A proline near the tail of the target, the last of three in close succession, offers a binder a rigid, nonpolar ring to lean on. The target is a DUF551 domain-containing protein from Acinetobacter, and the binder is a helical miniprotein of 91 residues.

Target sequence: MEWISVEDQMPEPLRNVLVLINANSAKNQNQMVANFVPKFTEESGCDEWSEYCSEKDMHFVPEGWYGNTAYMGDEYSSYFLDEKVTHWMPLPEPPKN

Starting binder: HLTPAERRLIELEAEVAEQRAIVLGWLARWEASPLADDPVMKAVVYGPKPAGVNVEAFSPLNMDLFLAHTYLNQAIAEYNRTLRIVERERQ

All structures and binding outcomes here are predictions, with no measurements behind them. Each candidate is compared with the template, meaning the best design so far. Residues belong to the binder unless marked as the target's.

## Candidate 1: Lys49Arg

Q: Lys49, in a loop, just grazes target Thr69 and Ala70. What does Lys49Arg do?

A: It scores level with the template and is not kept. The arginine rests against target Met32, apparently trading one minor contact for another.

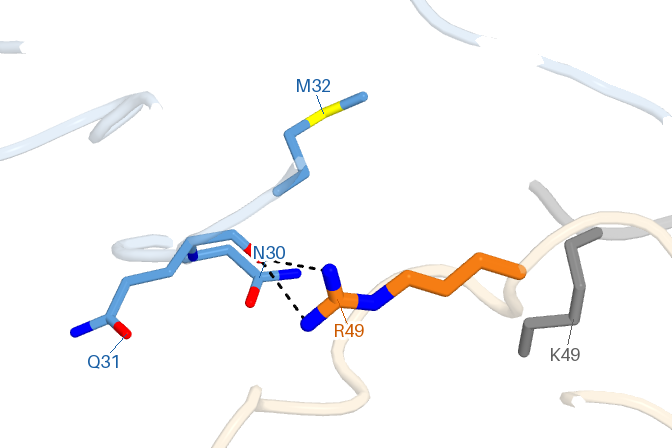
Lys49Arg near target Asn30, Gln31 and Met32, with the old side chain gray, the new one orange and target residues blue. Here and below, any dashes link polar atoms that lie close in one sampled model; the text goes by what most predictions agree on, which may be fewer bonds.

## Candidate 2: Leu67Trp

Q: Leu67, on helix 3, nestles against target Leu91, Pro92 and Pro95. How does Leu67Trp fare?

A: It scores below the template. No reliable binding arrangement emerges, perhaps because the indole ring is too bulky for this nonpolar patch.

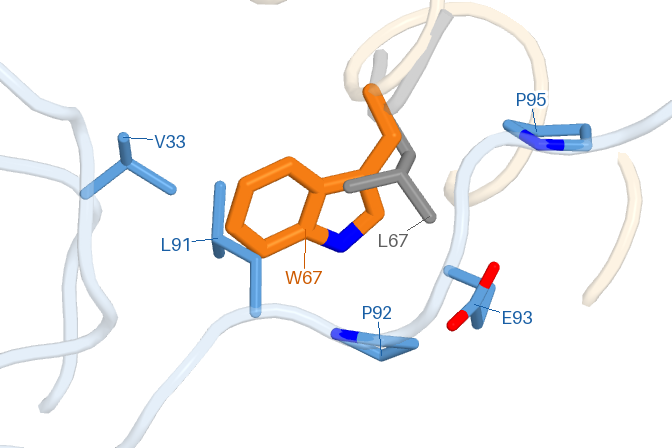
Leu67Trp overlaid on the template's pose, near target Leu91, Pro92 and Pro95.

## Candidate 3: Ala51Glu/His69Arg/Gln74Tyr

Q: Loop residue Ala51 has no steady partner. On helix 3, His69 lies against target Ala70, Tyr71 and Met72, hydrogen-bonding to that tyrosine's backbone, while Gln74 touches target Arg15 and bonds to the backbone of target Asn16. What comes of Ala51Glu/His69Arg/Gln74Tyr?

A: The calculation disfavors the set and leaves the binder's placement uncertain. Lost backbone hydrogen bonds could be responsible, but no single substitution can be blamed.

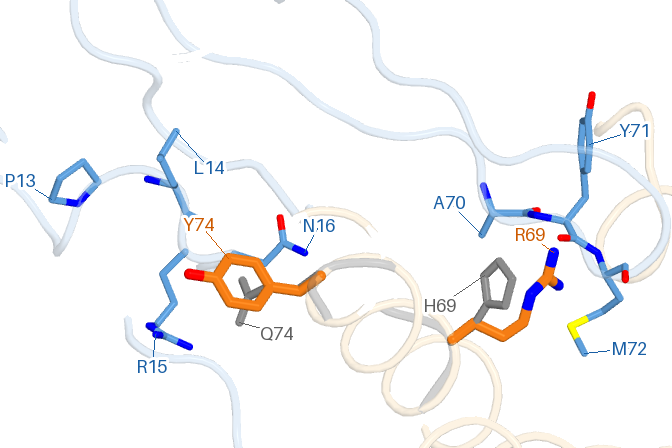
His69Arg/Gln74Tyr overlaid on the template's pose, near target Arg15, Asn16, Tyr71 and Met72.

## Candidate 4: Leu67Pro

Q: What if Leu67Pro replaces the leucine covering target Leu91, Pro92 and Pro95?

A: This is expected to hurt, and the complex cannot be modelled with confidence. Proline lacks the amide hydrogen a helix needs, so it probably distorts helix 3 while covering less of the patch.

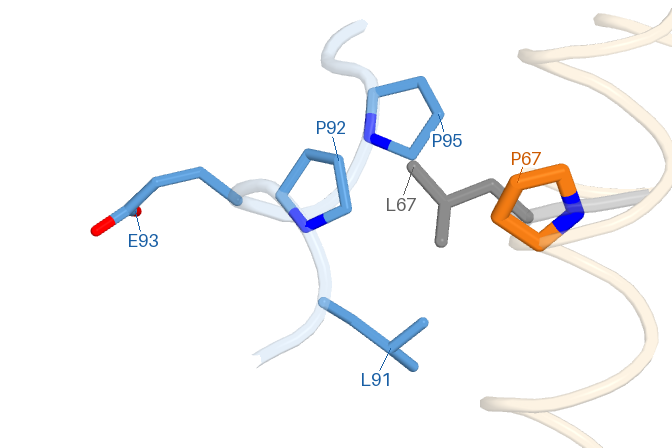
Leu67Pro overlaid on the template's pose, beside target Leu91, Pro92 and Pro95.

## Candidate 5: Tyr71Leu

Q: The binder's Tyr71, on helix 3, sits against target Pro94 and hydrogen-bonds to the backbone of target Pro92. How does Tyr71Leu compare?

A: It is computed to be unfavorable, with no dependable pose. Leucine has neither a hydroxyl nor a flat ring, and the target's prolines plausibly call for both.

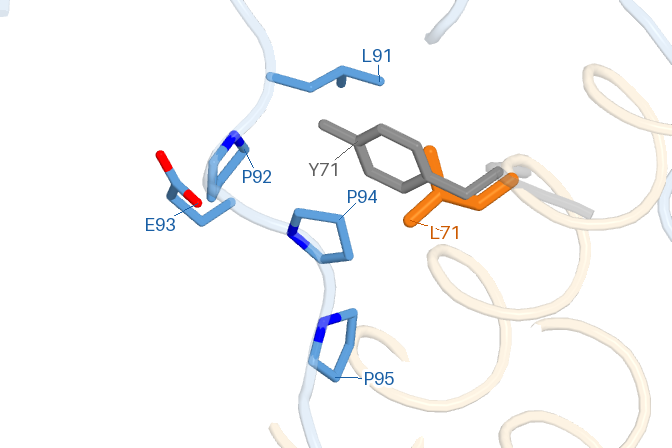
Tyr71Leu overlaid on the template's pose, near target Pro92 and Pro94.

## Candidate 6: Leu67Asp

Q: Leu67Asp puts a carboxylate where leucine meets target Leu91, Pro92 and Pro95. What follows?

A: The candidate scores far below the template and finds no convincing placement. Burying a charge against nonpolar side chains likely costs more than the shape mismatches of tryptophan or proline.

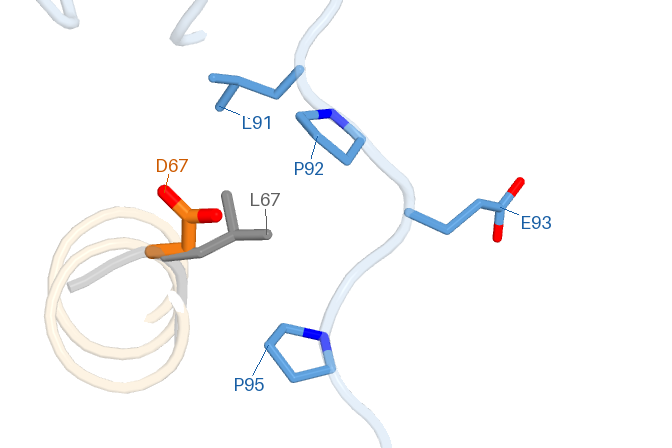
Leu67Asp overlaid on the template's pose, near target Leu91, Pro92 and Pro95.

## Candidate 7: Gln74Arg

Q: Gln74 lies along target Arg15 and bonds to the backbone of target Asn16. What is the effect of Gln74Arg?

A: It is strongly disfavored by the calculation, and the docking becomes uncertain. Arginine may be repelled by target Arg15 and, like the earlier tyrosine, be too large to preserve the hydrogen bond.

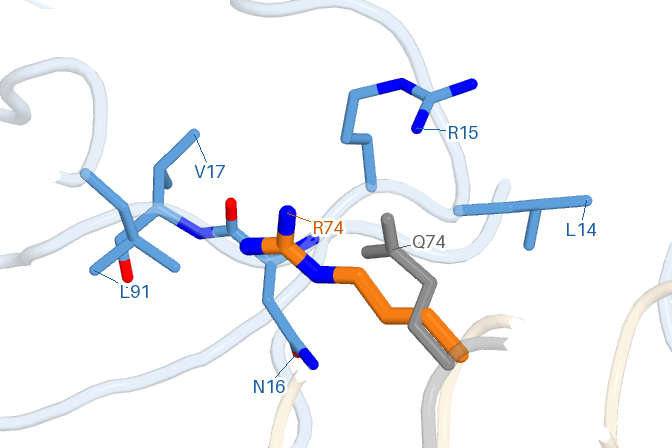
Gln74Arg overlaid on the template's pose, near target Leu14, Arg15 and Asn16.

## Candidate 8: Leu24Arg

Q: Leu24, on helix 1, makes no consistent contact with the target. Does Leu24Arg matter?

A: It is expected to help, and this candidate becomes the template. Arg24 has no steady partner either, so contacts do not explain the gain, though a positive charge may suit this acidic target.

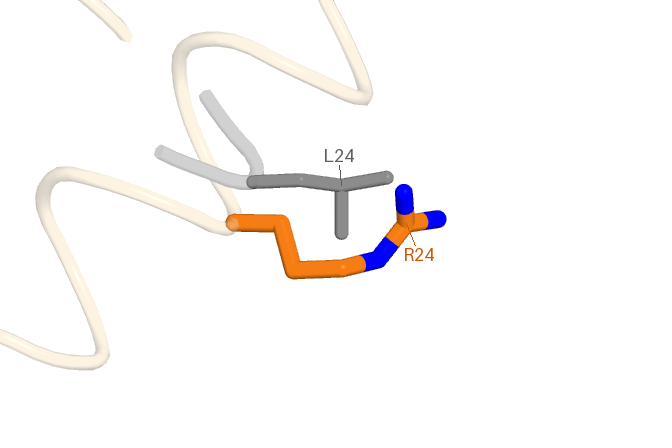
Leu24Arg, with no target residue near enough to draw.

## Candidate 9: Asn73Val

Q: Asn73, on helix 3, leans on target Tyr76. What happens with Asn73Val?

A: The prediction hardly moves, and the template stands. Valine touches the same ring, suggesting that this contact needs no amide. Elsewhere, Arg84 parts from target Glu43.

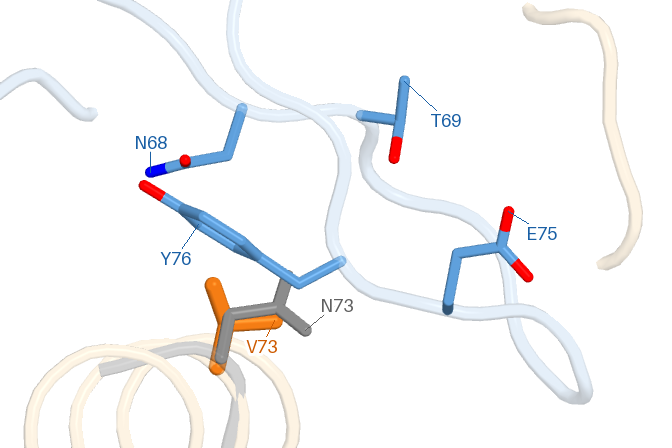
Asn73Val near target Asn68, Thr69 and Tyr76.

## Candidate 10: Val55Ala

Q: Loop residue Val55 has no lasting hold on the target. What does Val55Ala change?

A: It is computed to be neutral and is not carried forward. Alanine also stays clear of the target, and a new hydrogen bond from Asn80 to target Tyr76 brings no evident benefit.

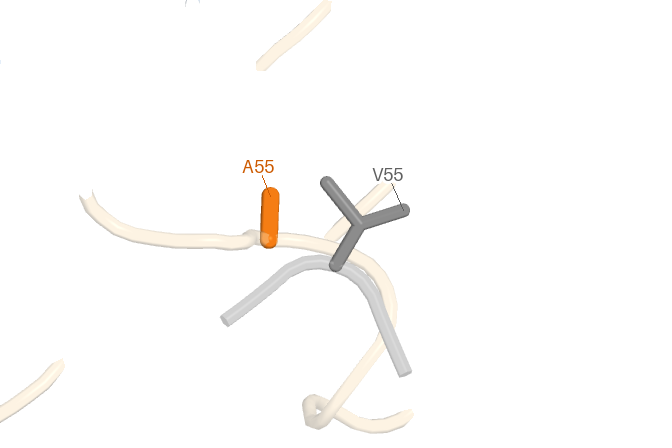
Val55Ala, with no target residue within drawing range.

## Candidate 11: Ala68Met

Q: Ala68, on helix 3, only brushes target Pro95. How does Ala68Met score?

A: The modelled interface deteriorates. Methionine reaches target Pro94 and Pro95, while Arg84 loses touch with target Glu43. The added bulk may crowd an already snug region.

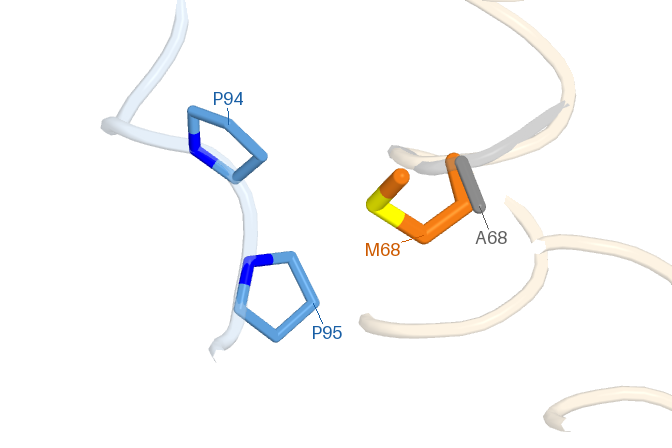
Ala68Met beside target Pro94 and Pro95.

## Candidate 12: Arg81His

Q: Arg81, on helix 3, rests on target Leu14 and forms a salt bridge with target Glu42. What about Arg81His?

A: It scores below the template. Histidine manages a hydrogen bond to target Glu42 but loses the salt bridge and the leucine contact, probably because it is shorter and mostly uncharged.

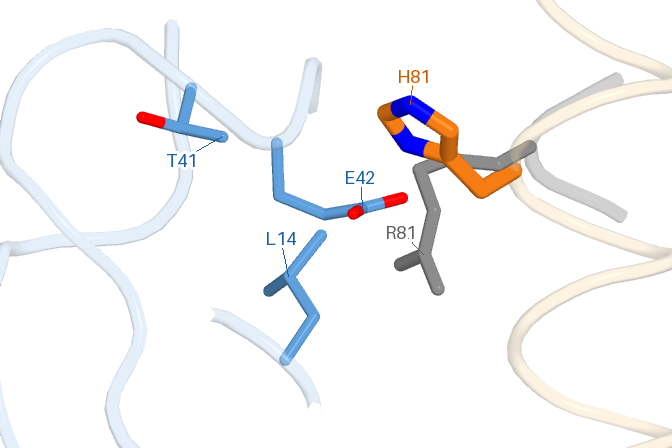
Arg81His near target Leu14, Thr41 and Glu42.

## Candidate 13: Glu78Asp

Q: Glu78, on helix 3, makes glancing contact with target Arg15. What does shortening it by one carbon, Glu78Asp, do?

A: The modelled interface improves greatly, giving a new template. Asp78 forms a salt bridge with target Arg15, and the binder shifts so that Arg20 and Arg24 both pair with target Asp74. Some packing on target Ala70, Met72 and Leu91 is lost. The shorter side chain seems to place its charge better, though the repositioning may supply part of the gain.

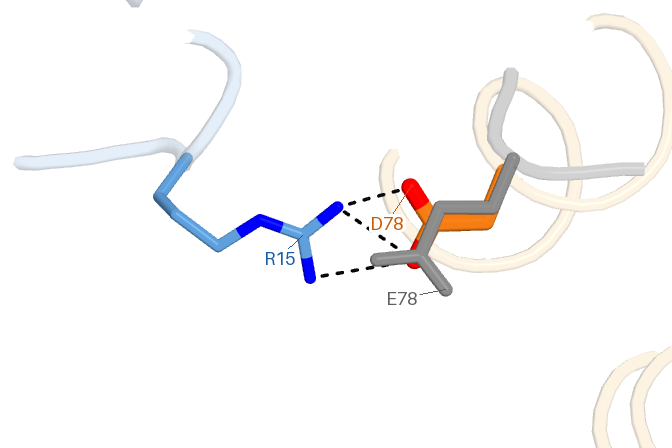
Glu78Asp beside target Arg15.

## Candidate 14: Phe66Tyr/His69Phe/Arg81Glu

Q: Along helix 3, Phe66 now touches target Val33, His69 hydrogen-bonds with target Gly73 and Tyr76, and Arg81 pairs with target Glu42, close to target Leu14 and Arg15. How does Phe66Tyr/His69Phe/Arg81Glu fare?

A: It is computed to be very unfavorable, with no trustworthy pose. Repulsion between Glu81 and target Glu42 is a plausible cause, as is the loss of histidine's hydrogen bonds, but the effects cannot be separated.

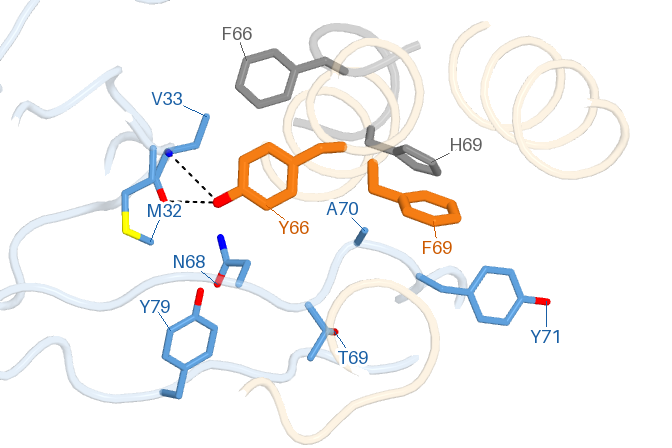
Phe66Tyr/His69Phe near target Val33, Thr69, Ala70 and Tyr71.

## Candidate 15: Val23Phe/Gly52Pro/Asn80Tyr

Q: Val23, on helix 1, skims target Gly73, Asp74 and Tyr76. Loop residue Gly52 grazes target Gln29, and Asn80, on helix 3, has no regular partner. What does Val23Phe/Gly52Pro/Asn80Tyr do?

A: It scores above the template and replaces it. Pro52 settles against target Gln29 and Met32, Tyr80 meets target Tyr76, and Phe23 makes no stable contact. The binder shifts again, bringing loop residues 48 to 50 onto target Tyr79 and Met32 while breaking the salt bridge from Arg24 to target Asp74. A stiffer loop and added aromatic packing may both contribute, but neither is tested alone.

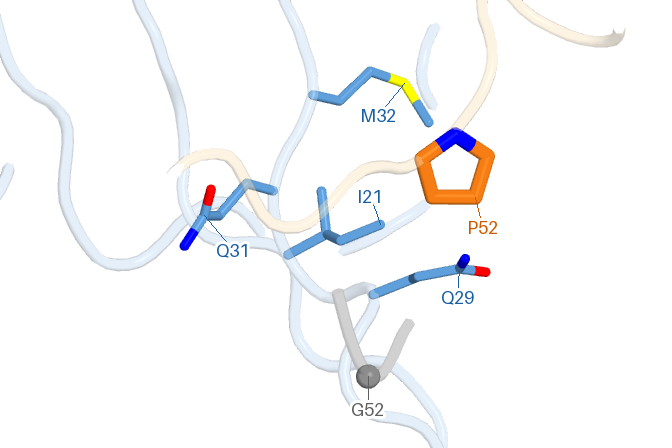
Gly52Pro near target Gln29, Gln31 and Met32.

## Candidate 16: Tyr80Phe

Q: Tyr80 lies against target Tyr76. What happens when Tyr80Phe removes its hydroxyl?

A: The two versions score about alike, so tyrosine stays. Phenylalanine keeps the contact, which implies that the ring is enough, although Pro50 slips off target Met32 and Thr70 off target Asn16.

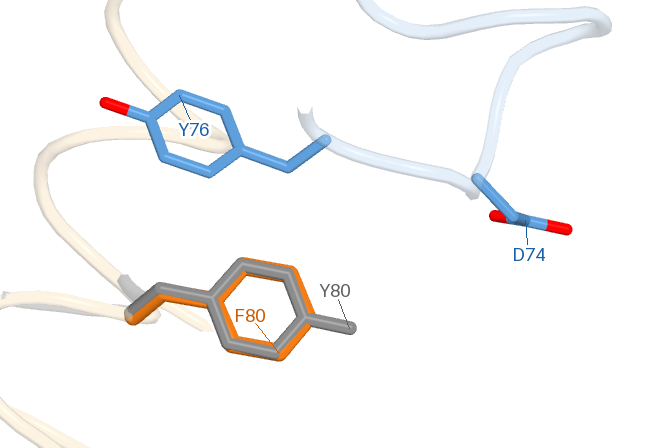
Tyr80Phe near target Asp74 and Tyr76.

## Candidate 17: Asp64Thr

Q: Asp64, on helix 3, borders target Pro95. Does Asp64Thr make a difference?

A: The calculation is essentially indifferent, and the template is retained. Threonine touches the same proline, so charge seems unimportant here. Ile22 replaces Trp26 against that proline, and the binder's Tyr71 picks up target Glu93.

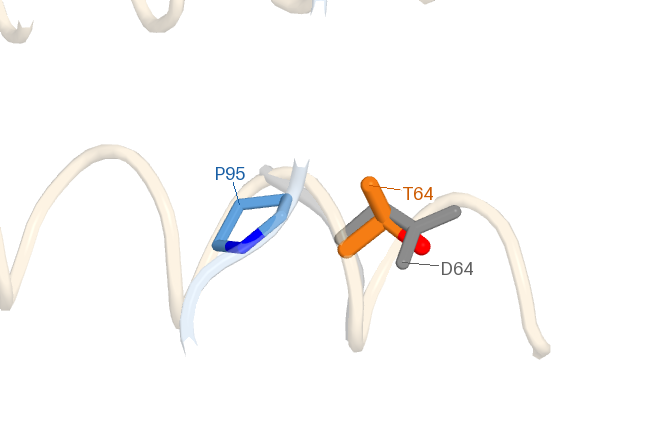
Asp64Thr beside target Pro95.

## What the predictions favor

The best design overall is candidate 15, which carries Val23Phe/Leu24Arg/Gly52Pro/Glu78Asp/Asn80Tyr. It scores far above the start, and its interface is modelled with confidence.

Final binder: HLTPAERRLIELEAEVAEQRAIFRGWLARWEASPLADDPVMKAVVYGPKPAPVNVEAFSPLNMDLFLAHTYLNQAIADYYRTLRIVERERQ

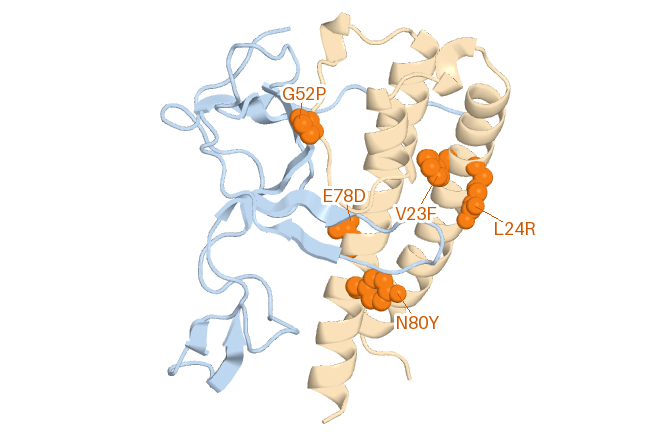
The final complex, with the target pale blue, the binder pale orange and side chains that differ from the start as orange spheres.

Helix 3 carries most of the predicted interface. Against the target's proline-rich tail, the predictions favor a medium-sized nonpolar leucine at 67, a small residue at 68 and a tyrosine at 71 that can both pack and hydrogen-bond. Further along, they favor a neutral glutamine at 74 to bond with the target backbone, a short acid at 78 facing target Arg15, and a long, positive arginine at 81 facing target Glu42.

Around that core, arginine at 24 is favored without a clear contact to explain it. Proline at 52 and an aromatic ring at 80 are supported only as part of a group with Phe23. Positions 49, 55, 64 and 73 each tolerate the one alternative tried.

The changes to avoid, on these predictions, are charge, bulk or proline at 67, a long side chain at 68, leucine at 71, arginine at 74, and giving up the salt bridge at 81.